Side-chain swaps in a nanobody against a clostridial nucleotidyltransferase domain

The target is a polymerase beta nucleotidyltransferase domain-containing protein from Clostridia.

Target sequence: MGKKEEKAFNFVIDKLKNDENNISIMLVGSAKCKNLADENLSINDIDLFIIRRNQISDQIREFSSYFGVDFDINYFSIESANRYIERGEKFFVKAISNPVVVFEREEVSESIIEKCKIMYDKINKNNKKEVF

Starting nanobody, numbered sequentially along the chain: EVQLVESGGGLVQAGGSLRLSCAASGFTYNYHYMGWYRQAPGKQRVVVAPILIFGSADYPDSVKGRFTISRDNAKNTVYLQMNSLKPEDTAVYYCAKGESSDGPSAHWGQGTQVTVSS

Co-folded model of the target and the binder:
């Protein structure tokens, strides 16, 4: 069912790009390494992490379906992304350590991704030391 | 031409309710960002209820649980339901429309006054 996934993905990405407050769109989770046009594609949903220039809440999570394809979209501000990195929040650090950057309006993704990779490595090393 | 007309403001007692309306014309409603803002006397305009792509709203703590944004596509109208009103909610309320090139505050209505008496 890859063609509906590709159609839904392109439609949602176009909508997200049209909001100037969205400055980075990152594909995470199981779909990031898949060919969405592949007719043998099997995924449960498309997971997106969005970095916004301004946002009141630290994190907003938005679920929806489009063309029969489910989306799980998480929005963060630049400020909240940095806070999650500094705190070592595993859900954020793991997801952003190896994403596919689908779109960016400003060159902010590389820095965030690099900080996440460093923090993810630190978390993994500390867990090994603490076990032993 | 994009036009936004707010209505439904007025004087209300604390603890009361009002429903604001924003009649919109001159654009396709299916993909445009919409939101409500307010400006209290002597203060800057602040966001009250922006809508995200699938209809989720990002409410500040000061109004969360009391205010609800909604949309009627058939009437091209966005609503702000305001419950449990407090005197600090007194402000001019604005409806705004954002586009990718202009951001969230590109098009504003004239505003509607809400006054909450104690």
């Amino acid at each position: 069912m890859g063609k509906k996934e590709e159609k839904a993905f392109n439609f949602v990405i176009d909508k997200l790009k049209n909001d100037e407050n969205n400055i980075s769109i990152m594909l995470v989770g199981s779909a990031k390494c898949k060919n969405l046009a592949d007719e043998n594609l099997s995924i449960n949903d498309i997971d997106l992490f969005i970095i916004r220039r301004n946002q009141i809440s630290d994190q907003i999570r938005e679920f929806s379906s489009y063309f029969g394809v489910d989306f799980d979209i998480n929005y963060f501000s630049i400020e909240s992304a940095n806070r999650y990195i500094e705190r070592g929040e595993k859900f954020f650090v793991k997801a952003i350590s190896n994403p596919v950057v689908v779109f960016e309006r400003e060159e902010v993704s590389e820095s965030i991704i690099e900080k996440c990779k460093i923090m993810y490595d630190k978390i993994n090393k500390n867990n090994k030391k603490e076990v032993f | 031409e994009v036009q936004l007309v707010e209505s439904g403001g007025g004087l209300v007692q604390a603890g009361g309710s009002l429903r604001l309306s924003c009649a919109a014309s001159g654009f396709t409603y299916n993909y445009h960002y919409m939101g409500w803002y307010r400006q209290a006397p002597g203060k800057q305009r602040v966001v009250v209820a922006p809508i995200l792509i699938f209809g989720s709203a990002d409410y500040p703590d000061s109004v969360k649980g009391r205010f609800t944004i909604s949309r009627d596509n058939a009437k091209n109208t966005v609503y702000l339901q305001m419950n449990s009103l407090k005197p600090e909610d007194t402000a001019v309320y604005y409806c705004a429309k954002g586009e990718s090139s202009d951001g969230p505050s590109a098009h504003w209505g004239q505003g509607t006054q809400v006054t909450v008496s104690s």

All structures and outcomes here are computed predictions, not measurements.

(1) Following Y31R+I53V, predicted affinity decreases relative to the starting design, the initial running best. Before the swaps, binder Tyr31 in CDR1 rests against target Lys15, and binder Ile53 in CDR2 against target Lys15 and Leu16. The variant cannot be placed reliably on the target. An arginine beside a lysine may be repelled, but the two swaps are not tested separately.

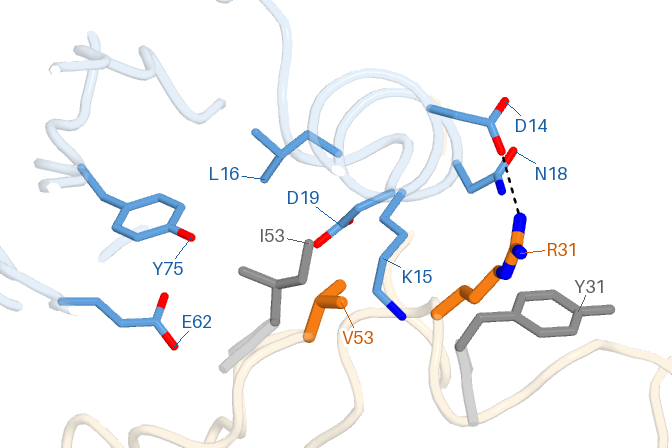
Y31R+I53V near target Lys15 and Leu16, with old side chains in gray, new ones in orange and target residues in blue. Only one of the repeated predictions is pictured each time, with dashes for its possible hydrogen bonds; some don't hold up in repeat predictions, and the text doesn't count them.

(2) With D58L, the modelled complex is less stable than that of the running best. Binder Asp58 in CDR2 hydrogen-bonds to target Ser57 and the backbone of target Ile56, and lies against target Ile56 and Ile60. Leucine has a similar shape but no polar side-chain atoms, which may explain why no dependable binding mode emerges.

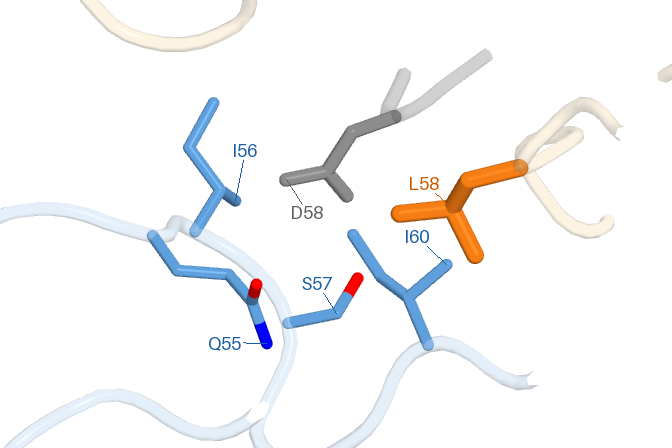
D58L beside target Ile56, Ser57 and Ile60.

(3) Introducing D58F lowers predicted affinity. An aromatic ring might seem suited to target Ile56 and Ile60, yet the binder's position becomes uncertain. As with leucine, added hydrophobic surface apparently cannot replace the aspartate's hydrogen bonds to the target loop.

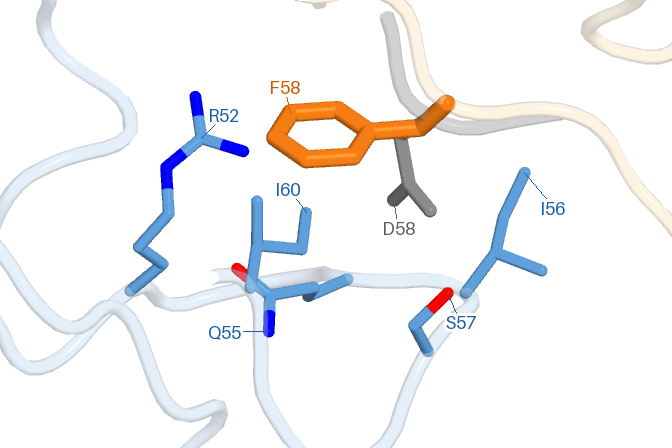
D58F overlaid on the earlier pose, with target Ile56, Ser57 and Ile60.

(4) For S56Y+S100N, predicted binding deteriorates. Binder Ser56 in CDR2 hydrogen-bonds to target Glu62 through both backbone and side chain, whereas binder Ser100 in CDR3 has no persistent contact. The variant has no well-defined placement. Tyrosine may be too long to preserve the serine's bonding geometry, although either swap could be responsible.

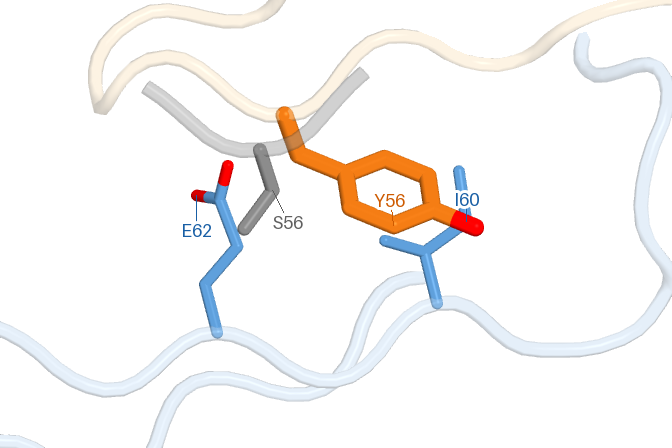
S56Y with target Ile60 and Glu62.

(5) The S100Q variant is predicted to bind more loosely than the running best. Binder Ser100 has no steady partner on the target, yet with the longer glutamine the complex is no longer modelled with confidence. The contacts do not explain this result.

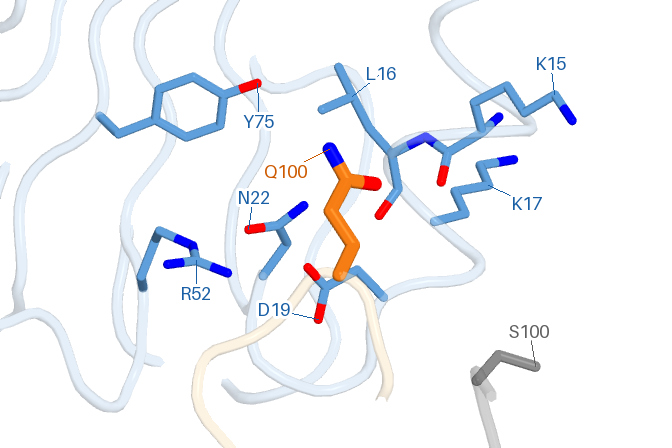
S100Q overlaid on the earlier pose, with target Asp19, Asn22 and Arg52 among the residues shown.

(6) D58N+S100T is expected to lower affinity. Asparagine keeps the size of binder Asp58 but removes its charge and turns one hydrogen-bond acceptor into a donor, which could disturb the bonds to target Ile56 and Ser57. No reliable structure is available to check this, and the accompanying CDR3 swap may contribute.

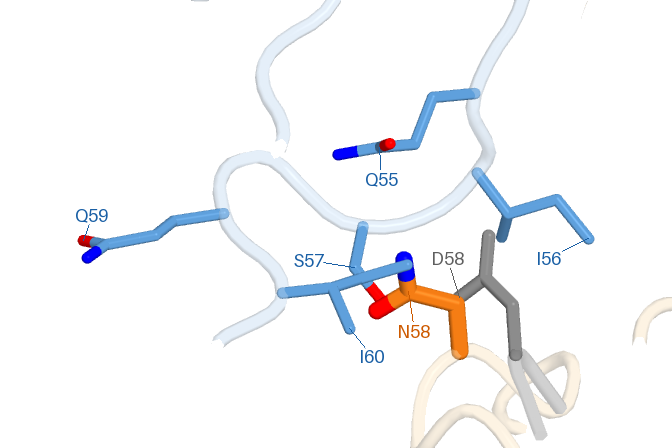
D58N overlaid on the earlier pose, near target Ile56, Ser57 and Ile60.

(7) Following N30E+Y31W, predicted affinity increases. Binder position 30 makes no lasting contact as either asparagine or glutamate, while binder Trp31 lies against target Lys15 as the tyrosine does. The broader indole ring plausibly covers more of the lysine's aliphatic chain, though neither swap can be credited alone. Both are carried forward in the new running best.

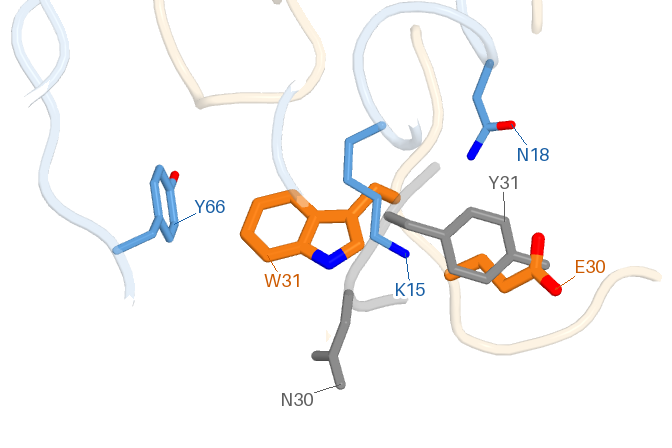
N30E+Y31W with target Lys15, Asn18 and Tyr66.

(8) With P50T, the modelled complex is more stable. In the running best, binder Pro50 in CDR2 sits against target Ile56, which threonine only grazes. The contacts therefore do not account for the gain; one possibility is that removing proline relaxes the backbone leading into CDR2. Thr50 joins the running best.

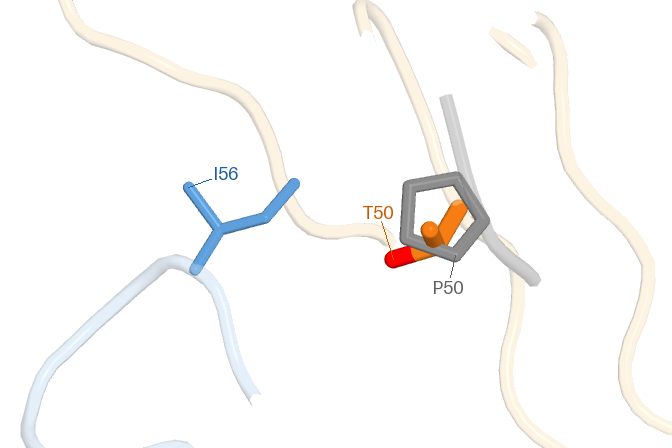
P50T beside target Ile56.

(9) Introducing S56N+D58S greatly reduces predicted affinity. In the running best, binder Ser56 bonds to target Glu62, and binder Asp58 to the backbones of target Ile56 and Ser57 and to the latter's side chain. Lengthening one residue and shortening the other leaves the docking unresolved. Both replacements are polar, so polarity alone appears insufficient for this pair.

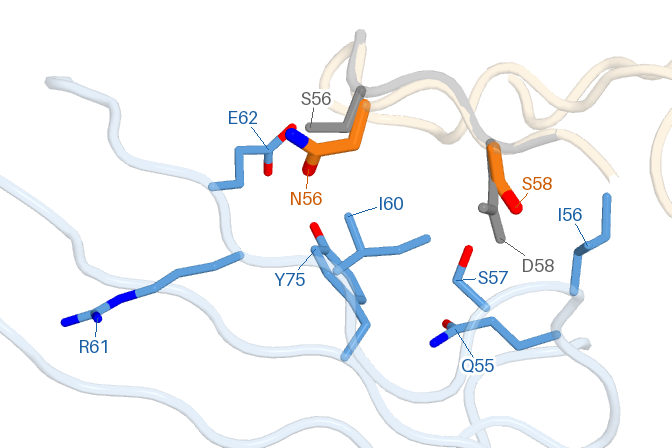
S56N+D58S overlaid on the earlier pose, with target Ile56, Ser57 and Glu62.

(10) For G55H, predicted binding deteriorates. Binder position 55 in CDR2 only brushes target Glu62, whether as glycine or histidine, so the contacts offer no explanation. Glycine may permit a backbone turn that positions its neighbours, binder Phe54 and Ser56.

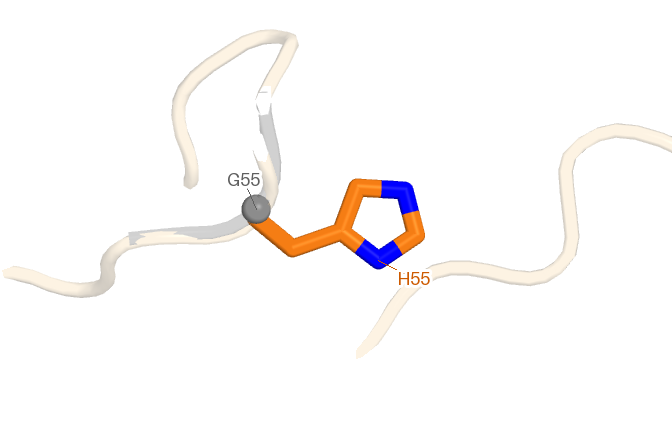
G55H, with no target residue near enough to be drawn.

(11) The G55A+S56I variant is predicted to be looser than the running best. Binder Ala55 loses the glycine's marginal contact with target Glu62. Binder Ile56 touches target Ile60 and Glu62, and binder Phe54 gains contact with that glutamate, but the serine's hydrogen bonds disappear. The added packing seems not to repay the loss of those bonds, of glycine's flexibility, or of both.

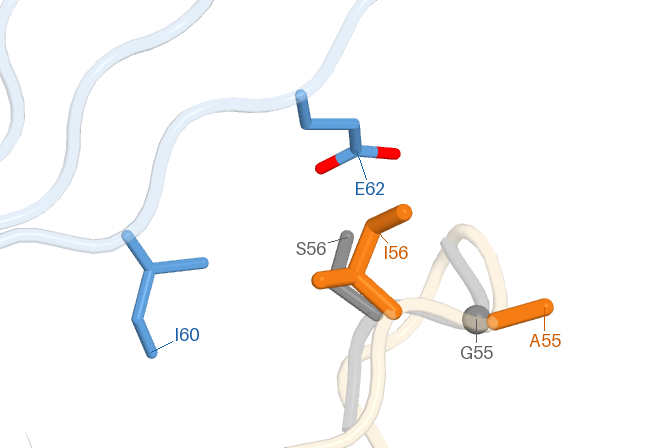
G55A+S56I with target Ile60 and Glu62.

(12) F54S is expected to lower affinity sharply. Binder Phe54 in CDR2 nestles among target Val12, Lys15 and Leu16 on a helix and Tyr66 and Ile73 on strands. With serine, no convincing complex is obtained. A small polar side chain presumably leaves this largely hydrophobic pocket empty, and the single swap points to the ring as an anchor.

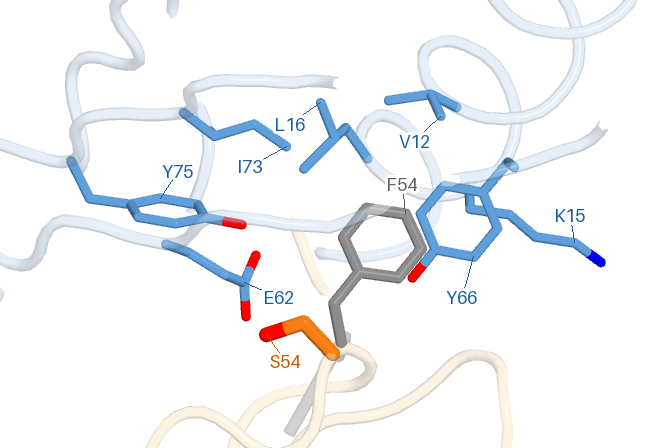
F54S overlaid on the earlier pose, among target Val12, Lys15, Leu16, Tyr66 and Ile73.

(13) Following W31R+I53V, predicted affinity falls far below that of the running best. There, binder Trp31 contacts target Phe11 and Lys15, and binder Ile53 meets the same lysine. The variant's orientation is uncertain. Arginine again replaces an aromatic ring with a positive charge near that lysine, a plausible penalty, but it remains paired with the valine swap.

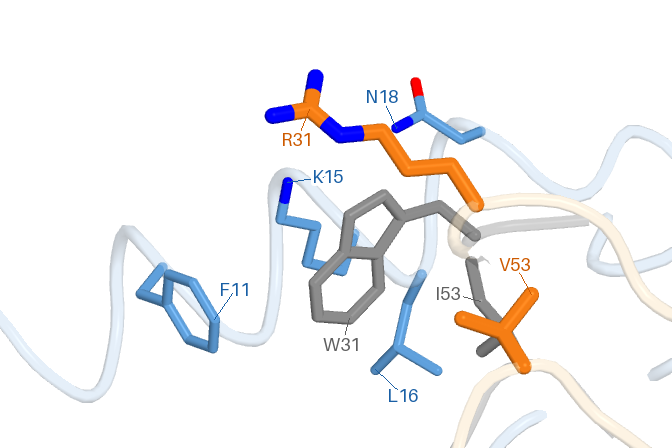
W31R+I53V overlaid on the earlier pose, with target Phe11, Lys15 and Leu16.

(14) With Y33K+S101F, the modelled complex is much less stable. Binder Tyr33 in CDR1 leans on target Asp19, while binder Ser101 in CDR3 has no consistent contact. Lysine could in principle pair with the aspartate, but the variant yields no trustworthy arrangement. The cost could come from the lysine, the bulky new CDR3 residue, or both.

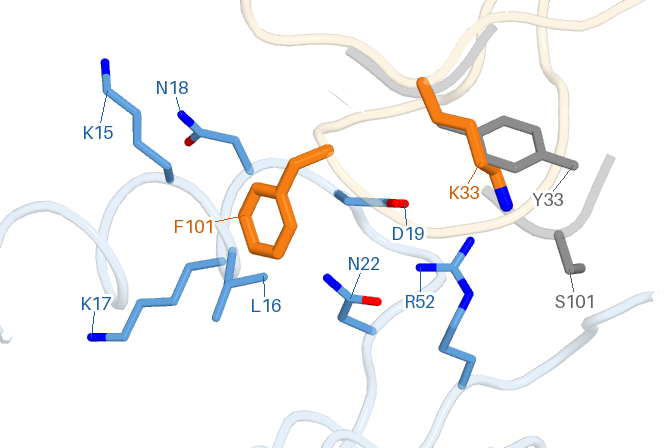
Y33K+S101F overlaid on the earlier pose, with target Lys15, Asp19 and Arg52 among the residues shown.

(15) Introducing Y33P+I53V raises predicted affinity. Binder Pro33 retains the contact with target Asp19, and binder Val53 that with target Lys15. Binder Trp31 now also reaches target Asp14 and Asn18, and its backbone hydrogen-bonds to the asparagine. The smaller residues may let CDR1 settle against the helix, though their shares are unknown. Valine's acceptance here suggests that Arg31 is the main liability in variants 1 and 13. Both swaps enter the running best.

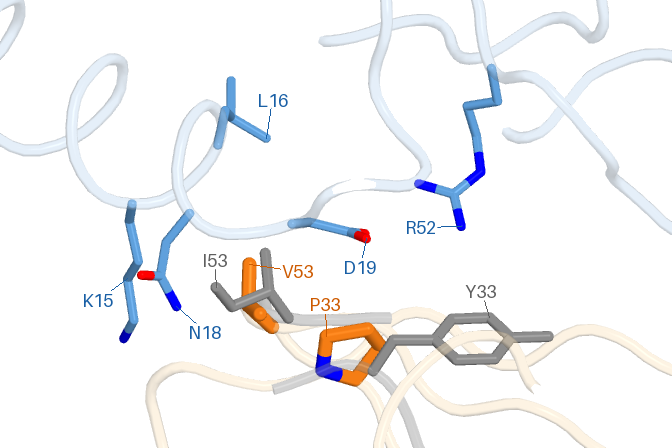
Y33P+I53V with target Lys15, Asn18 and Asp19.

(16) For P104T, predicted binding holds about steady. Binder position 104 in CDR3 makes no sustained target contact as proline or threonine, consistent with a neutral change. The running best keeps Pro104.

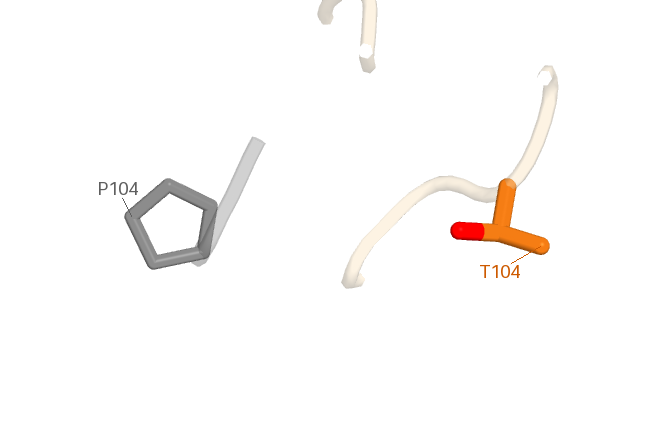
P104T, with the old binder overlaid on the new pose and no target residue near enough to be drawn.

(17) The V53S+F54W variant is predicted to be far looser than the running best. Before the swaps, binder Val53 touches target Lys15, and binder Phe54 contacts target Val12, Lys15, Leu16, Glu62, Tyr66 and Ile73. The new contacts cannot be assigned reliably. Tryptophan may overfill the pocket, serine may remove useful nonpolar surface beside it, or both.

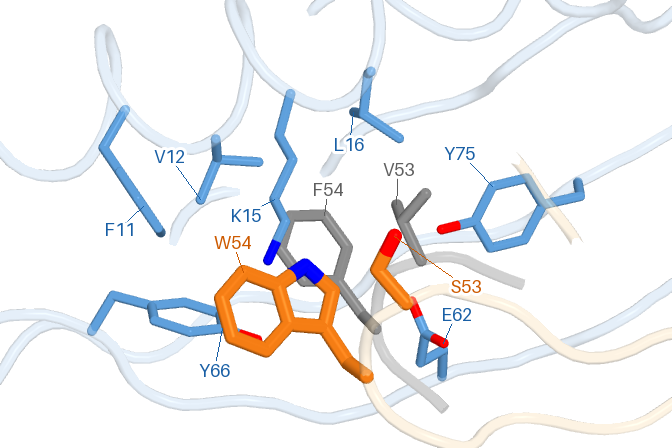
V53S+F54W overlaid on the earlier pose, with target Val12, Lys15, Leu16 and Tyr66.

The best design overall is variant 15, which carries N30E+Y31W+Y33P+P50T+I53V. It is predicted to bind far better than the start, and its interface is modelled with confidence.

Final sequence: EVQLVESGGGLVQAGGSLRLSCAASGFTYEWHPMGWYRQAPGKQRVVVATILVFGSADYPDSVKGRFTISRDNAKNTVYLQMNSLKPEDTAVYYCAKGESSDGPSAHWGQGTQVTVSS

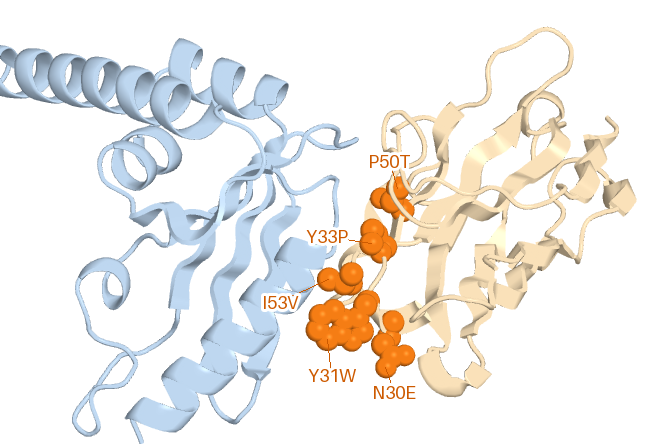
The whole final complex, with the target in pale blue, the binder in pale orange and side chains that differ from the start as orange spheres.

Against this target, the predictions favor a CDR2 that combines a hydrophobic anchor with short hydrogen-bonding side chains. Binder Phe54 fills the pocket between the target's helix and strands, flanked by aliphatic binder residues: Leu52 on target Ile60 and Tyr75, and Val53 on target Lys15. Binder Ser56 bonds to target Glu62, and binder Asp58 to the target loop at Ile56 and Ser57. Glycine is preferred at binder position 55, and threonine over proline at 50.

In CDR1, the predictions favor a large aromatic residue at 31 against target Asp14, Lys15 and Asn18, and a compact proline at 33 against target Asp19, although each is tested only alongside another swap. Binder framework residues Val47 and Pro60 add nonpolar contact with target Ile56, and binder Ser105 in CDR3 hydrogen-bonds to target Glu20.

The single swaps to avoid in the binder are serine at 54, histidine at 55, leucine or phenylalanine at 58, and glutamine at 100. On the less direct evidence of paired swaps, the predictions also disfavor arginine at 31, Y33K+S101F, V53S+F54W, larger residues at 56 and neutral polar substitutes for Asp58.